# Mutations in a nanobody designed against a Saccharibacteria cysteine methyltransferase

The binder covered a surface formed by two proline-containing loops and neighboring helices of a cysteine methyltransferase from unclassified Candidatus Saccharibacteria. All structures and outcomes were computed, and no assay tested whether any design binds.

Target sequence: MPNADFRVRVEKIISQLPADKVTTYGDVAALAGSAYASRVVGGIAHYGNPELPWHRLVNRRGGLAVGFPGGPDVQRQLLLQDGIQCIDNKVVNFEDLRWHPNFL

Starting nanobody: QVQLQESGGGLVQAGGSLRLSCAASGSISNILYMGWYRQAPGKLRELVAAINIDGGTYYADSVKGRFTISRDNAKNTVYLQMNSLKAEDTAVYYCNAKKLVSAILVDYWGQGTQVTVSS

Modelled complex:
Amino acid sequence: MPNADFRVRVEKIISQLPADKVTTYGDVAALAGSAYASRVVGGIAHYGNPELPWHRLVNRRGGLAVGFPGGPDVQRQLLLQDGIQCIDNKVVNFEDLRWHPNFL
Amino acid sequence: QVQLQESGGGLVQAGGSLRLSCAASGSISNILYMGWYRQAPGKLRELVAAINIDGGTYYADSVKGRFTISRDNAKNTVYLQMNSLKAEDTAVYYCNAKKLVSAILVDYWGQGTQVTVSS
């Protein structure tokens, strides 16, 4: 089901992610119209436009990506640049920082 | 702290090919991405292609299938093979490196190389 239009929708959603928020693979997949496609979102992120905030994409428990370019410690450092702290490769206060976009 | 030297630009007829090179020197550890941006007169600079520290590649839709980015780690050099060039590809092409410095992602830029595609 996921196609080239799905990738474009994922990139659009990620471009709207606020600087002080994180999102999840599942949340993005659902917003892009294919809730079952969270693994596809991970692939898109890995090969994605480096100007988009893929480092703020985490798993459903706030965990960092083993496959992040350069490893999860690189992701942690980029999150720290945004003021987002991690402990044991998980976002601190994940549920408070989890993005809940309000689309019309 | 990172120096980027571009080469390979020039004048080429539509449908032709060029290969850009960008050699990185200086303090080159922790470069997460290297890539190419372009800027035509009166337009915003746009990302064309990037290669990440793990070798994964990204291409803008306008160049996908025509341009190929690659890296020679022994020479600390990235290349942009540009095939099937169109007039719309005319721009100054800038090499970019994104380096992680003390948890801050810092951009470094080359001087730019002109690519002109004539009809």
């Amino acid at each position: 089901m996921p196609n080239a239009d799905f990738r474009v929708r994922v990139e659009k959603i990620i471009s709207q992610l606020p600087a002080d928020k994180v999102t999840t693979y599942g949340d993005v997949a659902a917003l892009a119209g294919s809730a079952y496609a969270s693994r596809v979102v991970g692939g898109i992120a890995h090969y994605g436009n480096p100007e988009l905030p893929w480092h703020r994409l985490v798993n459903r428990r706030g965990g960092l990506a083993v496959g992040f370019p350069g490893g999860p410690d690189v992701q942690r450092q980029l999150l720290l640049q945004d003021g987002i702290q991690c402990i044991d490769n998980k976002v601190v206060n994940f549920e408070d920082l989890r993005w809940h976009p309000n689309f019309l | 702290q990172v120096q980027l030297q571009e080469s390979g630009g020039g004048l080429v007829q539509a449908g032709g090919s060029l290969r850009l090179s960008c050699a990185a020197s200086g303090s080159i550890s922790n470069i997460l991405y290297m890539g190419w941006y372009r800027q035509a007169p009166g337009k915003l600079r746009e990302l064309v292609a990037a290669i990440n520290i793990d070798g994964g590649t990204y291409y803008a839709d306008s160049v996908k299938g025509r341009f190929t980015i690659s890296r020679d780690n022994a020479k600390n050099t990235v290349y942009l093979q540009m095939n099937s060039l169109k007039a719309e590809d005319t721009a100054v092409y800038y090499c970019n490196a994104k380096k992680l410095v003390s948890a801050i992602l810092v951009d470094y830029w080359g001087q730019g190389t002109q690519v002109t595609v004539s009809s």

Residues were numbered sequentially along each chain, not by an antibody scheme. Initially, the binder's CDR1, CDR2 and framework gathered around target Pro50 and Pro69, while CDR3 lay along the helix bearing target Val74, Gln77, Leu78 and Gln81. Each candidate was made from, and compared with, the parent sequence, meaning the best design up to that point. All mutations were in the binder.

Candidate 1. The Y33F, D54A and Y58F variant was predicted to be less able to bind the target. Phe33 in CDR1 and Phe58 in CDR2 kept the tyrosines' packing around target Pro50. Ala54 in CDR2 still touched target Pro69 but could not make the aspartate's hydrogen bond to the target Gly70 backbone. That loss may have mattered, as may removal of the tyrosine hydroxyls.

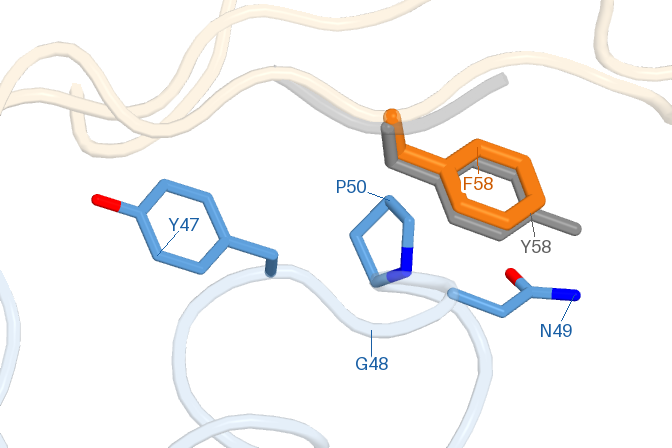
Y58F beside target Tyr47, Gly48, Asn49 and Pro50, with the old side chain in gray, the new one in orange and target residues in blue. Here and below, any dashes link polar atoms that lie close in one sampled model; some don't hold up in repeat predictions, and the text doesn't count them.

Candidate 2. The I53F, D54Y and A103L variant was expected to lose much of its affinity. No reliable binding pose emerged. In the parent, binder Ile53 and Asp54 had rested on target Pro69, and Ala103 in CDR3 on target Gln77. Adjacent aromatic rings may have crowded the proline loop, although every mutation added bulk.

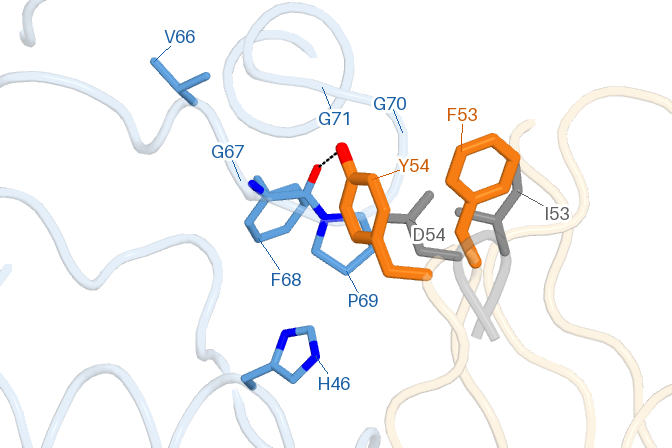
D54Y and I53F near target Phe68, Pro69 and Gly70.

Candidate 3. L32W, I53L and Y58E were evaluated together for binding, and the prediction was strongly unfavorable. The complex could not be modelled with confidence. Tryptophan may have been too large for the CDR1 site against target Val74, while glutamate replaced a ring lying across target Gly48 to Pro50 with a charge. Leucine also changed the branching next to target Pro69.

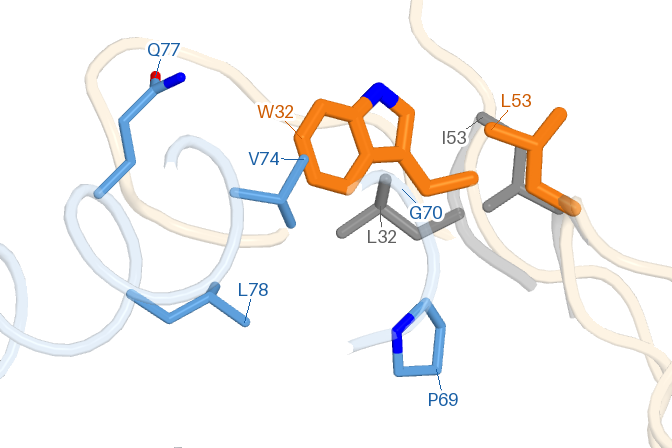
L32W and I53L overlaid on the parent's pose, near target Pro69 and Val74.

Candidate 4. Predicted affinity after D54V, Y58N and L105F stood far below that of the parent sequence. The binder's placement was uncertain. Valine could not reproduce the hydrogen bond to target Gly70, asparagine offered less surface to the target Pro50 loop, and phenylalanine enlarged the CDR3 side chain that had met target Leu78. Their effects could not be separated.

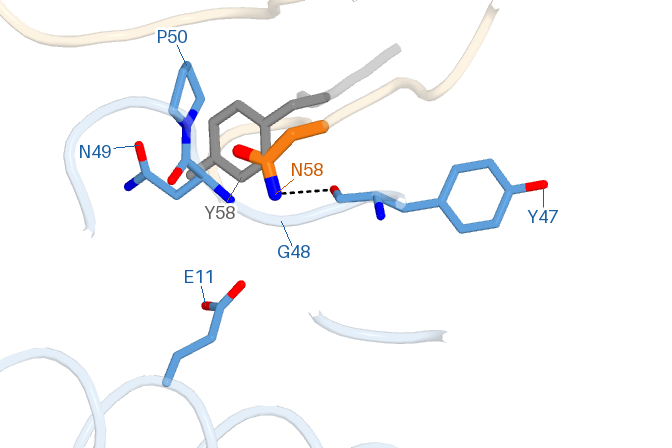
Y58N beside target Tyr47, Gly48, Asn49 and Pro50.

Candidate 5. In the model, L32I and Y33D left the binder much less able to bind, and no dependable pose was found. Isoleucine preserved the hydrophobic character of the residue facing target Val74. Aspartate was the more drastic change, putting a charge where a ring had covered target Pro50.

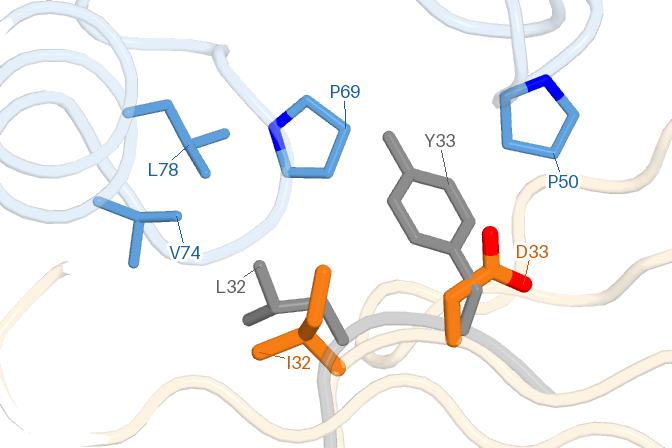
Y33D and L32I overlaid on the parent's pose, near target Pro50, Pro69 and Val74.

Candidate 6. The A103R and I104V variant was expected to keep roughly the parent's affinity. In CDR3, Arg103 retained the contact with target Gln77 and reached Leu80, while Val104 still met target Gln81. Binder Leu100 gained target Leu78, but binder Leu105 lost its backbone hydrogen bond to Gln81. These changes may have offset one another, and the parent was retained.

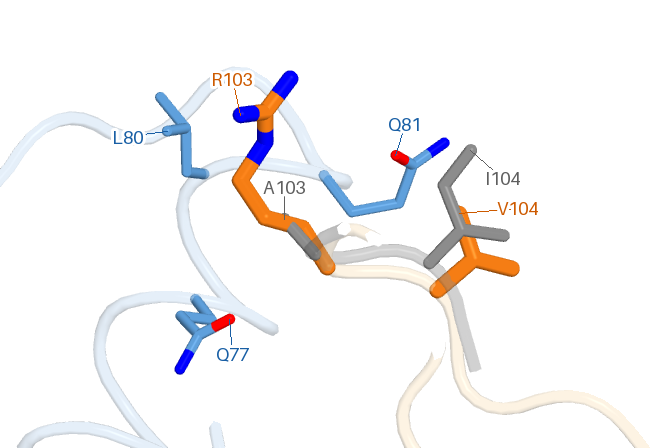
A103R and I104V beside target Gln77, Leu80 and Gln81.

Candidate 7. L32I and Y58H were assessed for their effect on binding, and the computed result was favorable. Ile32 added target Pro69 to the existing Val74 contact. His58 gave up target Pro50 but kept Gly48 and Asn49, packed against Tyr47 and hydrogen-bonded to its backbone. A compact polar ring plausibly suited this loop's exposed backbone.

Binder Tyr33, Lys98 and Leu100 also gained contacts with target Pro69, Pro50 and Leu78, respectively, while binder Leu105 lost its hydrogen bond to target Gln81. Both mutations entered the parent sequence. The presence of L32I here suggested that Y33D had been the liability in candidate 5.

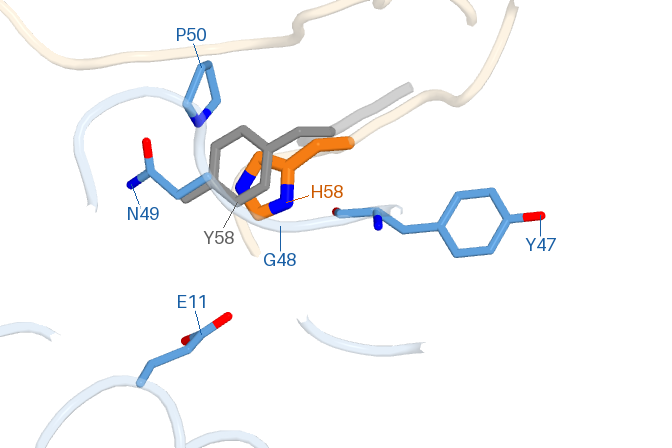
Y58H beside target Tyr47, Gly48, Asn49 and Pro50.

Candidate 8. Modelled affinity after Y33D, H58R and A103I fell well below that of the parent sequence. No credible pose was obtained. Aspartate again removed the binder ring that now bridged target Pro50 and Pro69. Arginine replaced the histidine bonded to target Tyr47, and isoleucine added bulk by target Gln77, so blame could not rest on Y33D alone.

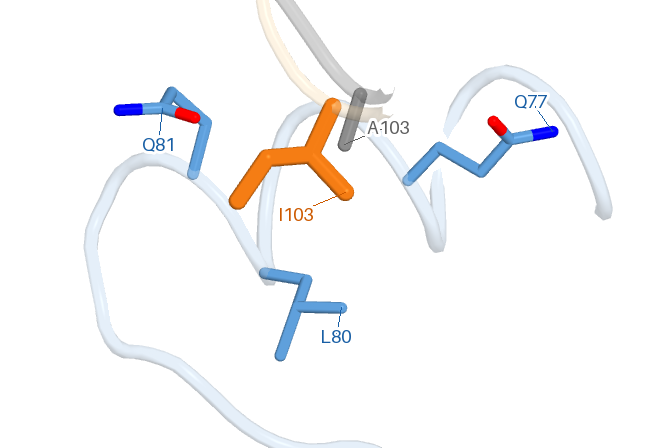
A103I overlaid on the parent's pose, near target Gln77, Leu80 and Gln81.

Candidate 9. The Y33L and L100S variant was predicted to be far less able to bind. Its position on the target was unresolved. Leucine lacked the tyrosine's flat face for the target prolines, and serine was probably too small and polar to replace binder Leu100 against target Val74, Gln77 and Leu78.

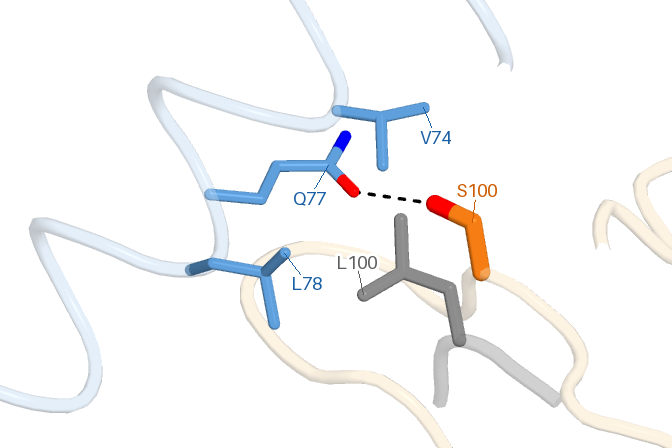
L100S near target Val74, Gln77 and Leu78.

Candidate 10. The N52L, D54E and K98A variant was expected to suffer a large loss of affinity, and it yielded no trustworthy pose. In the parent, binder Asn52 and Asp54 hydrogen-bonded to the backbones of target His46 and Gly70, and Lys98 in CDR3 formed a salt bridge with target Glu51. Leucine and alanine could not supply those interactions, and glutamate may have been too long.

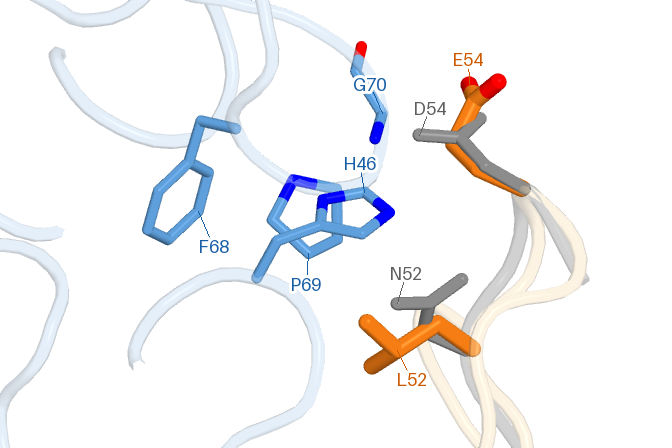
D54E and N52L overlaid on the parent's pose, near target His46, Pro69 and Gly70.

Candidate 11. D54S and K98R were evaluated as a pair, and the binding prediction was sharply unfavorable. Ser54 kept the hydrogen bond to target Gly70 and touched Pro69. Arg98 bonded to the target Pro50 backbone but lost the salt bridge to Glu51. Binder Ile32 and Tyr33 left target Pro69, and Ile32 also left Val74. These losses apparently outweighed new contacts from binder His58 to target Pro50 and binder Ala103 to target Leu80.

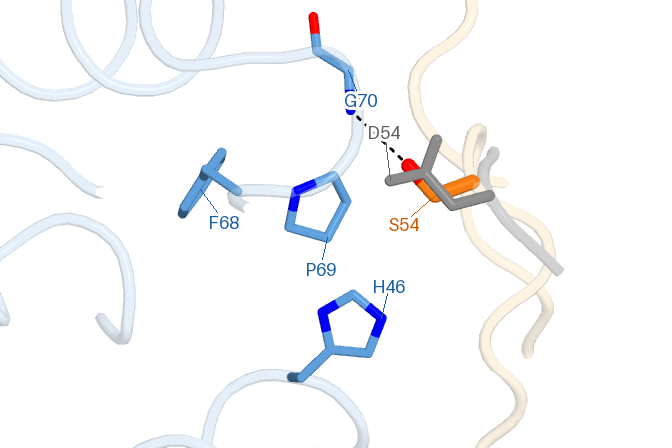
D54S beside target Phe68, Pro69 and Gly70.

Candidate 12. Computed affinity after A50V and K98M lay far below that of the parent sequence. The model settled on no convincing arrangement. Methionine kept a long side chain but lacked the charge that paired with target Glu51. Valine may also have crowded target Pro50, against which the binder's small CDR2 alanine had packed.

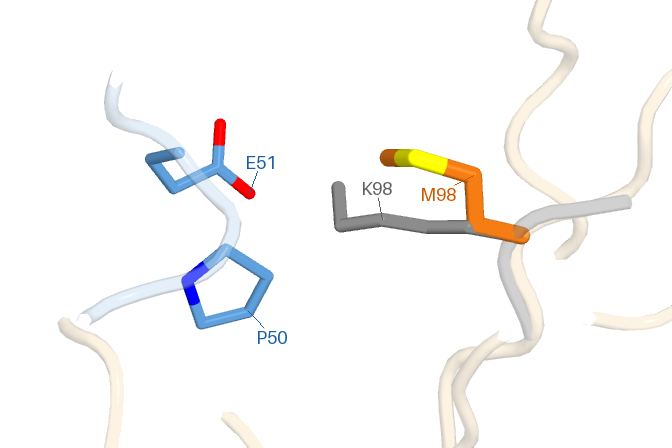
K98M overlaid on the parent's pose, near target Pro50 and Glu51.

Candidate 13. D54N, G56I and A103N were predicted to leave the binder better able to bind. Gly56 in CDR2 had only grazed target Tyr47, whereas Ile56 packed against both His46 and Tyr47. Asn54 lost the hydrogen bond to target Gly70 and only brushed that loop, and Asn103 kept the contact with target Gln77.

Binder His58 regained target Pro50, while binder Asn52 lost its bond to target His46 and binder Lys98 its packing on Pro50. The new hydrophobic contact at position 56 was the likeliest benefit, though it was never isolated. All three mutations were carried forward.

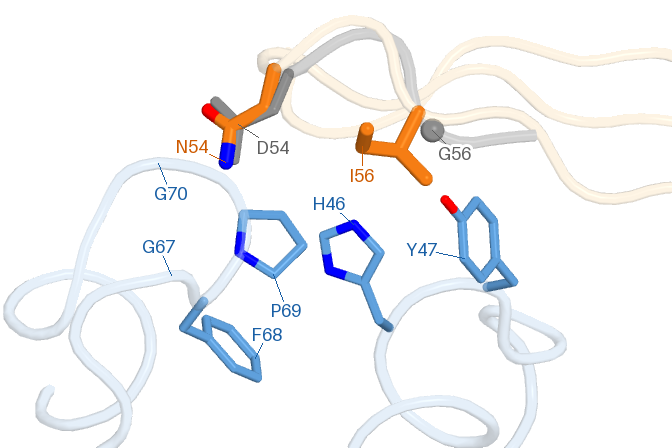
D54N and G56I beside target His46, Tyr47, Pro69 and Gly70.

Candidate 14. The I53M, I56N and L100Y variant was expected to lose affinity heavily. No pose was well supported. Asparagine removed the hydrophobic side chain against target His46 and Tyr47, methionine put a more flexible chain beside target Pro69, and tyrosine may have fitted poorly against target Val74 and Gln77.

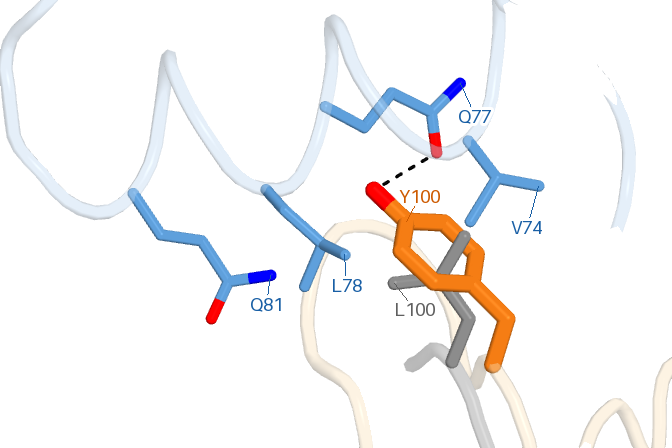
L100Y near target Val74, Gln77, Leu78 and Gln81.

Candidate 15. When I32L, N54W and K98H were evaluated for binding, the prediction was highly unfavorable and the pose unreliable. Leucine reversed the earlier mutation facing target Pro69 and Val74, and tryptophan added considerable bulk by the target Gly70 loop. Histidine, shorter than lysine and mostly uncharged, was unlikely to maintain the salt bridge to target Glu51.

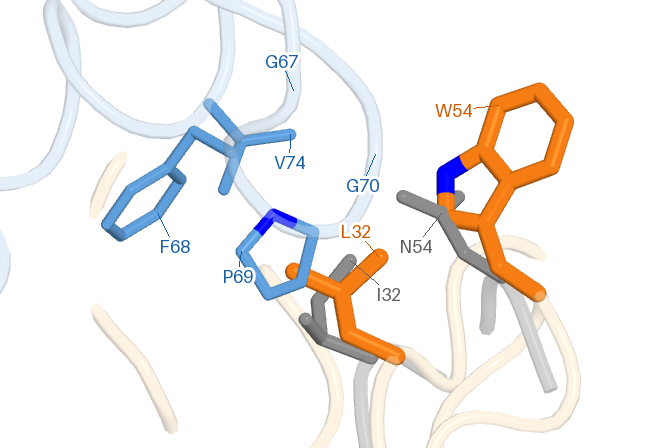
N54W and I32L overlaid on the parent's pose, near target Pro69, Gly70 and Val74.

Candidate 16. Predicted affinity after N54H and N103F stood far below that of the parent sequence. Yet His54 turned a glancing contact into hydrogen bonds with the target Phe68 and Gly70 backbones and packing against Pro69. Phe103 kept target Gln77 and added Gln81. The contacts did not explain this result.

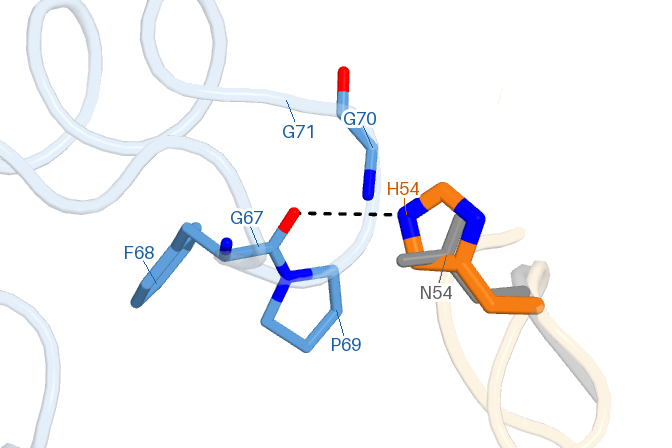
N54H beside target Phe68, Pro69 and Gly70.

Candidate 17. The I32R and L105F variant was computed to be much less able to bind, and it could not be placed reliably. Arginine brought a charge to the nonpolar site between target Pro69 and Val74. Phenylalanine may have been too bulky against target Leu78, although here, as in candidate 4, it was not tested alone.

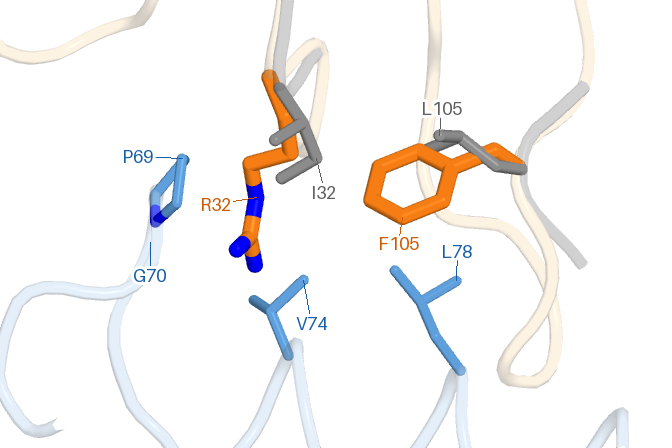
L105F and I32R overlaid on the parent's pose, near target Pro69, Val74 and Leu78.

The best design overall was candidate 13, which carried L32I, D54N, G56I, Y58H and A103N. Its interface was modelled with confidence, and it was predicted to bind better than the starting nanobody.

Final sequence: QVQLQESGGGLVQAGGSLRLSCAASGSISNIIYMGWYRQAPGKLRELVAAININGITHYADSVKGRFTISRDNAKNTVYLQMNSLKAEDTAVYYCNAKKLVSNILVDYWGQGTQVTVSS

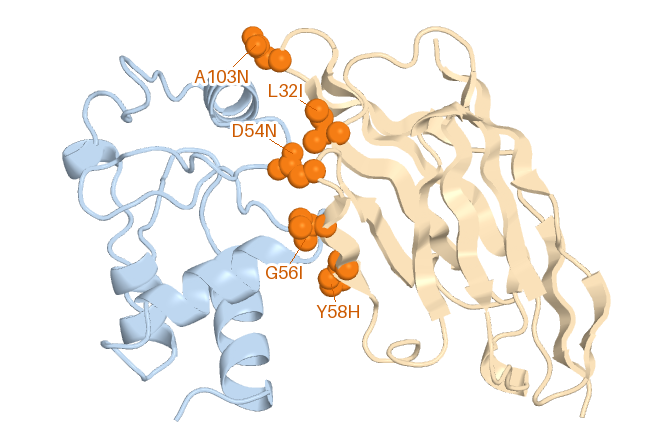
The final complex, with the target in pale blue, the binder in pale orange and side chains that differ from the start as orange spheres.

Because mutations always came in groups, preferences at single positions remained inferences. The predictions favored close packing around target Pro50 and Pro69, supplied by binder Tyr33, Ile32, Ile53, Asn52, a small Ala50 and framework Leu47. They favored hydrophobic Ile56 against target His46 and Tyr47, a polar His58 ring bonded to the Tyr47 backbone, and aliphatic Leu100, Ile104 and Leu105 along the target helix. Binder Lys98 and Tyr37 engaged target Glu51, and binder Asp61 paired with target Arg7. Binder Lys64 near Arg7 and Asp107 near Glu51 remained as untested like-charge pairs.

The predictions disfavored every candidate that replaced Tyr33 or Lys98, put tryptophan or arginine at binder position 32, or introduced an aromatic side chain at 53, 54, 100, 103 or 105. Position 103 accommodated alanine, arginine or asparagine, and position 54 did best with aspartate or asparagine. Extra hydrogen bonds alone did not ensure higher predicted affinity.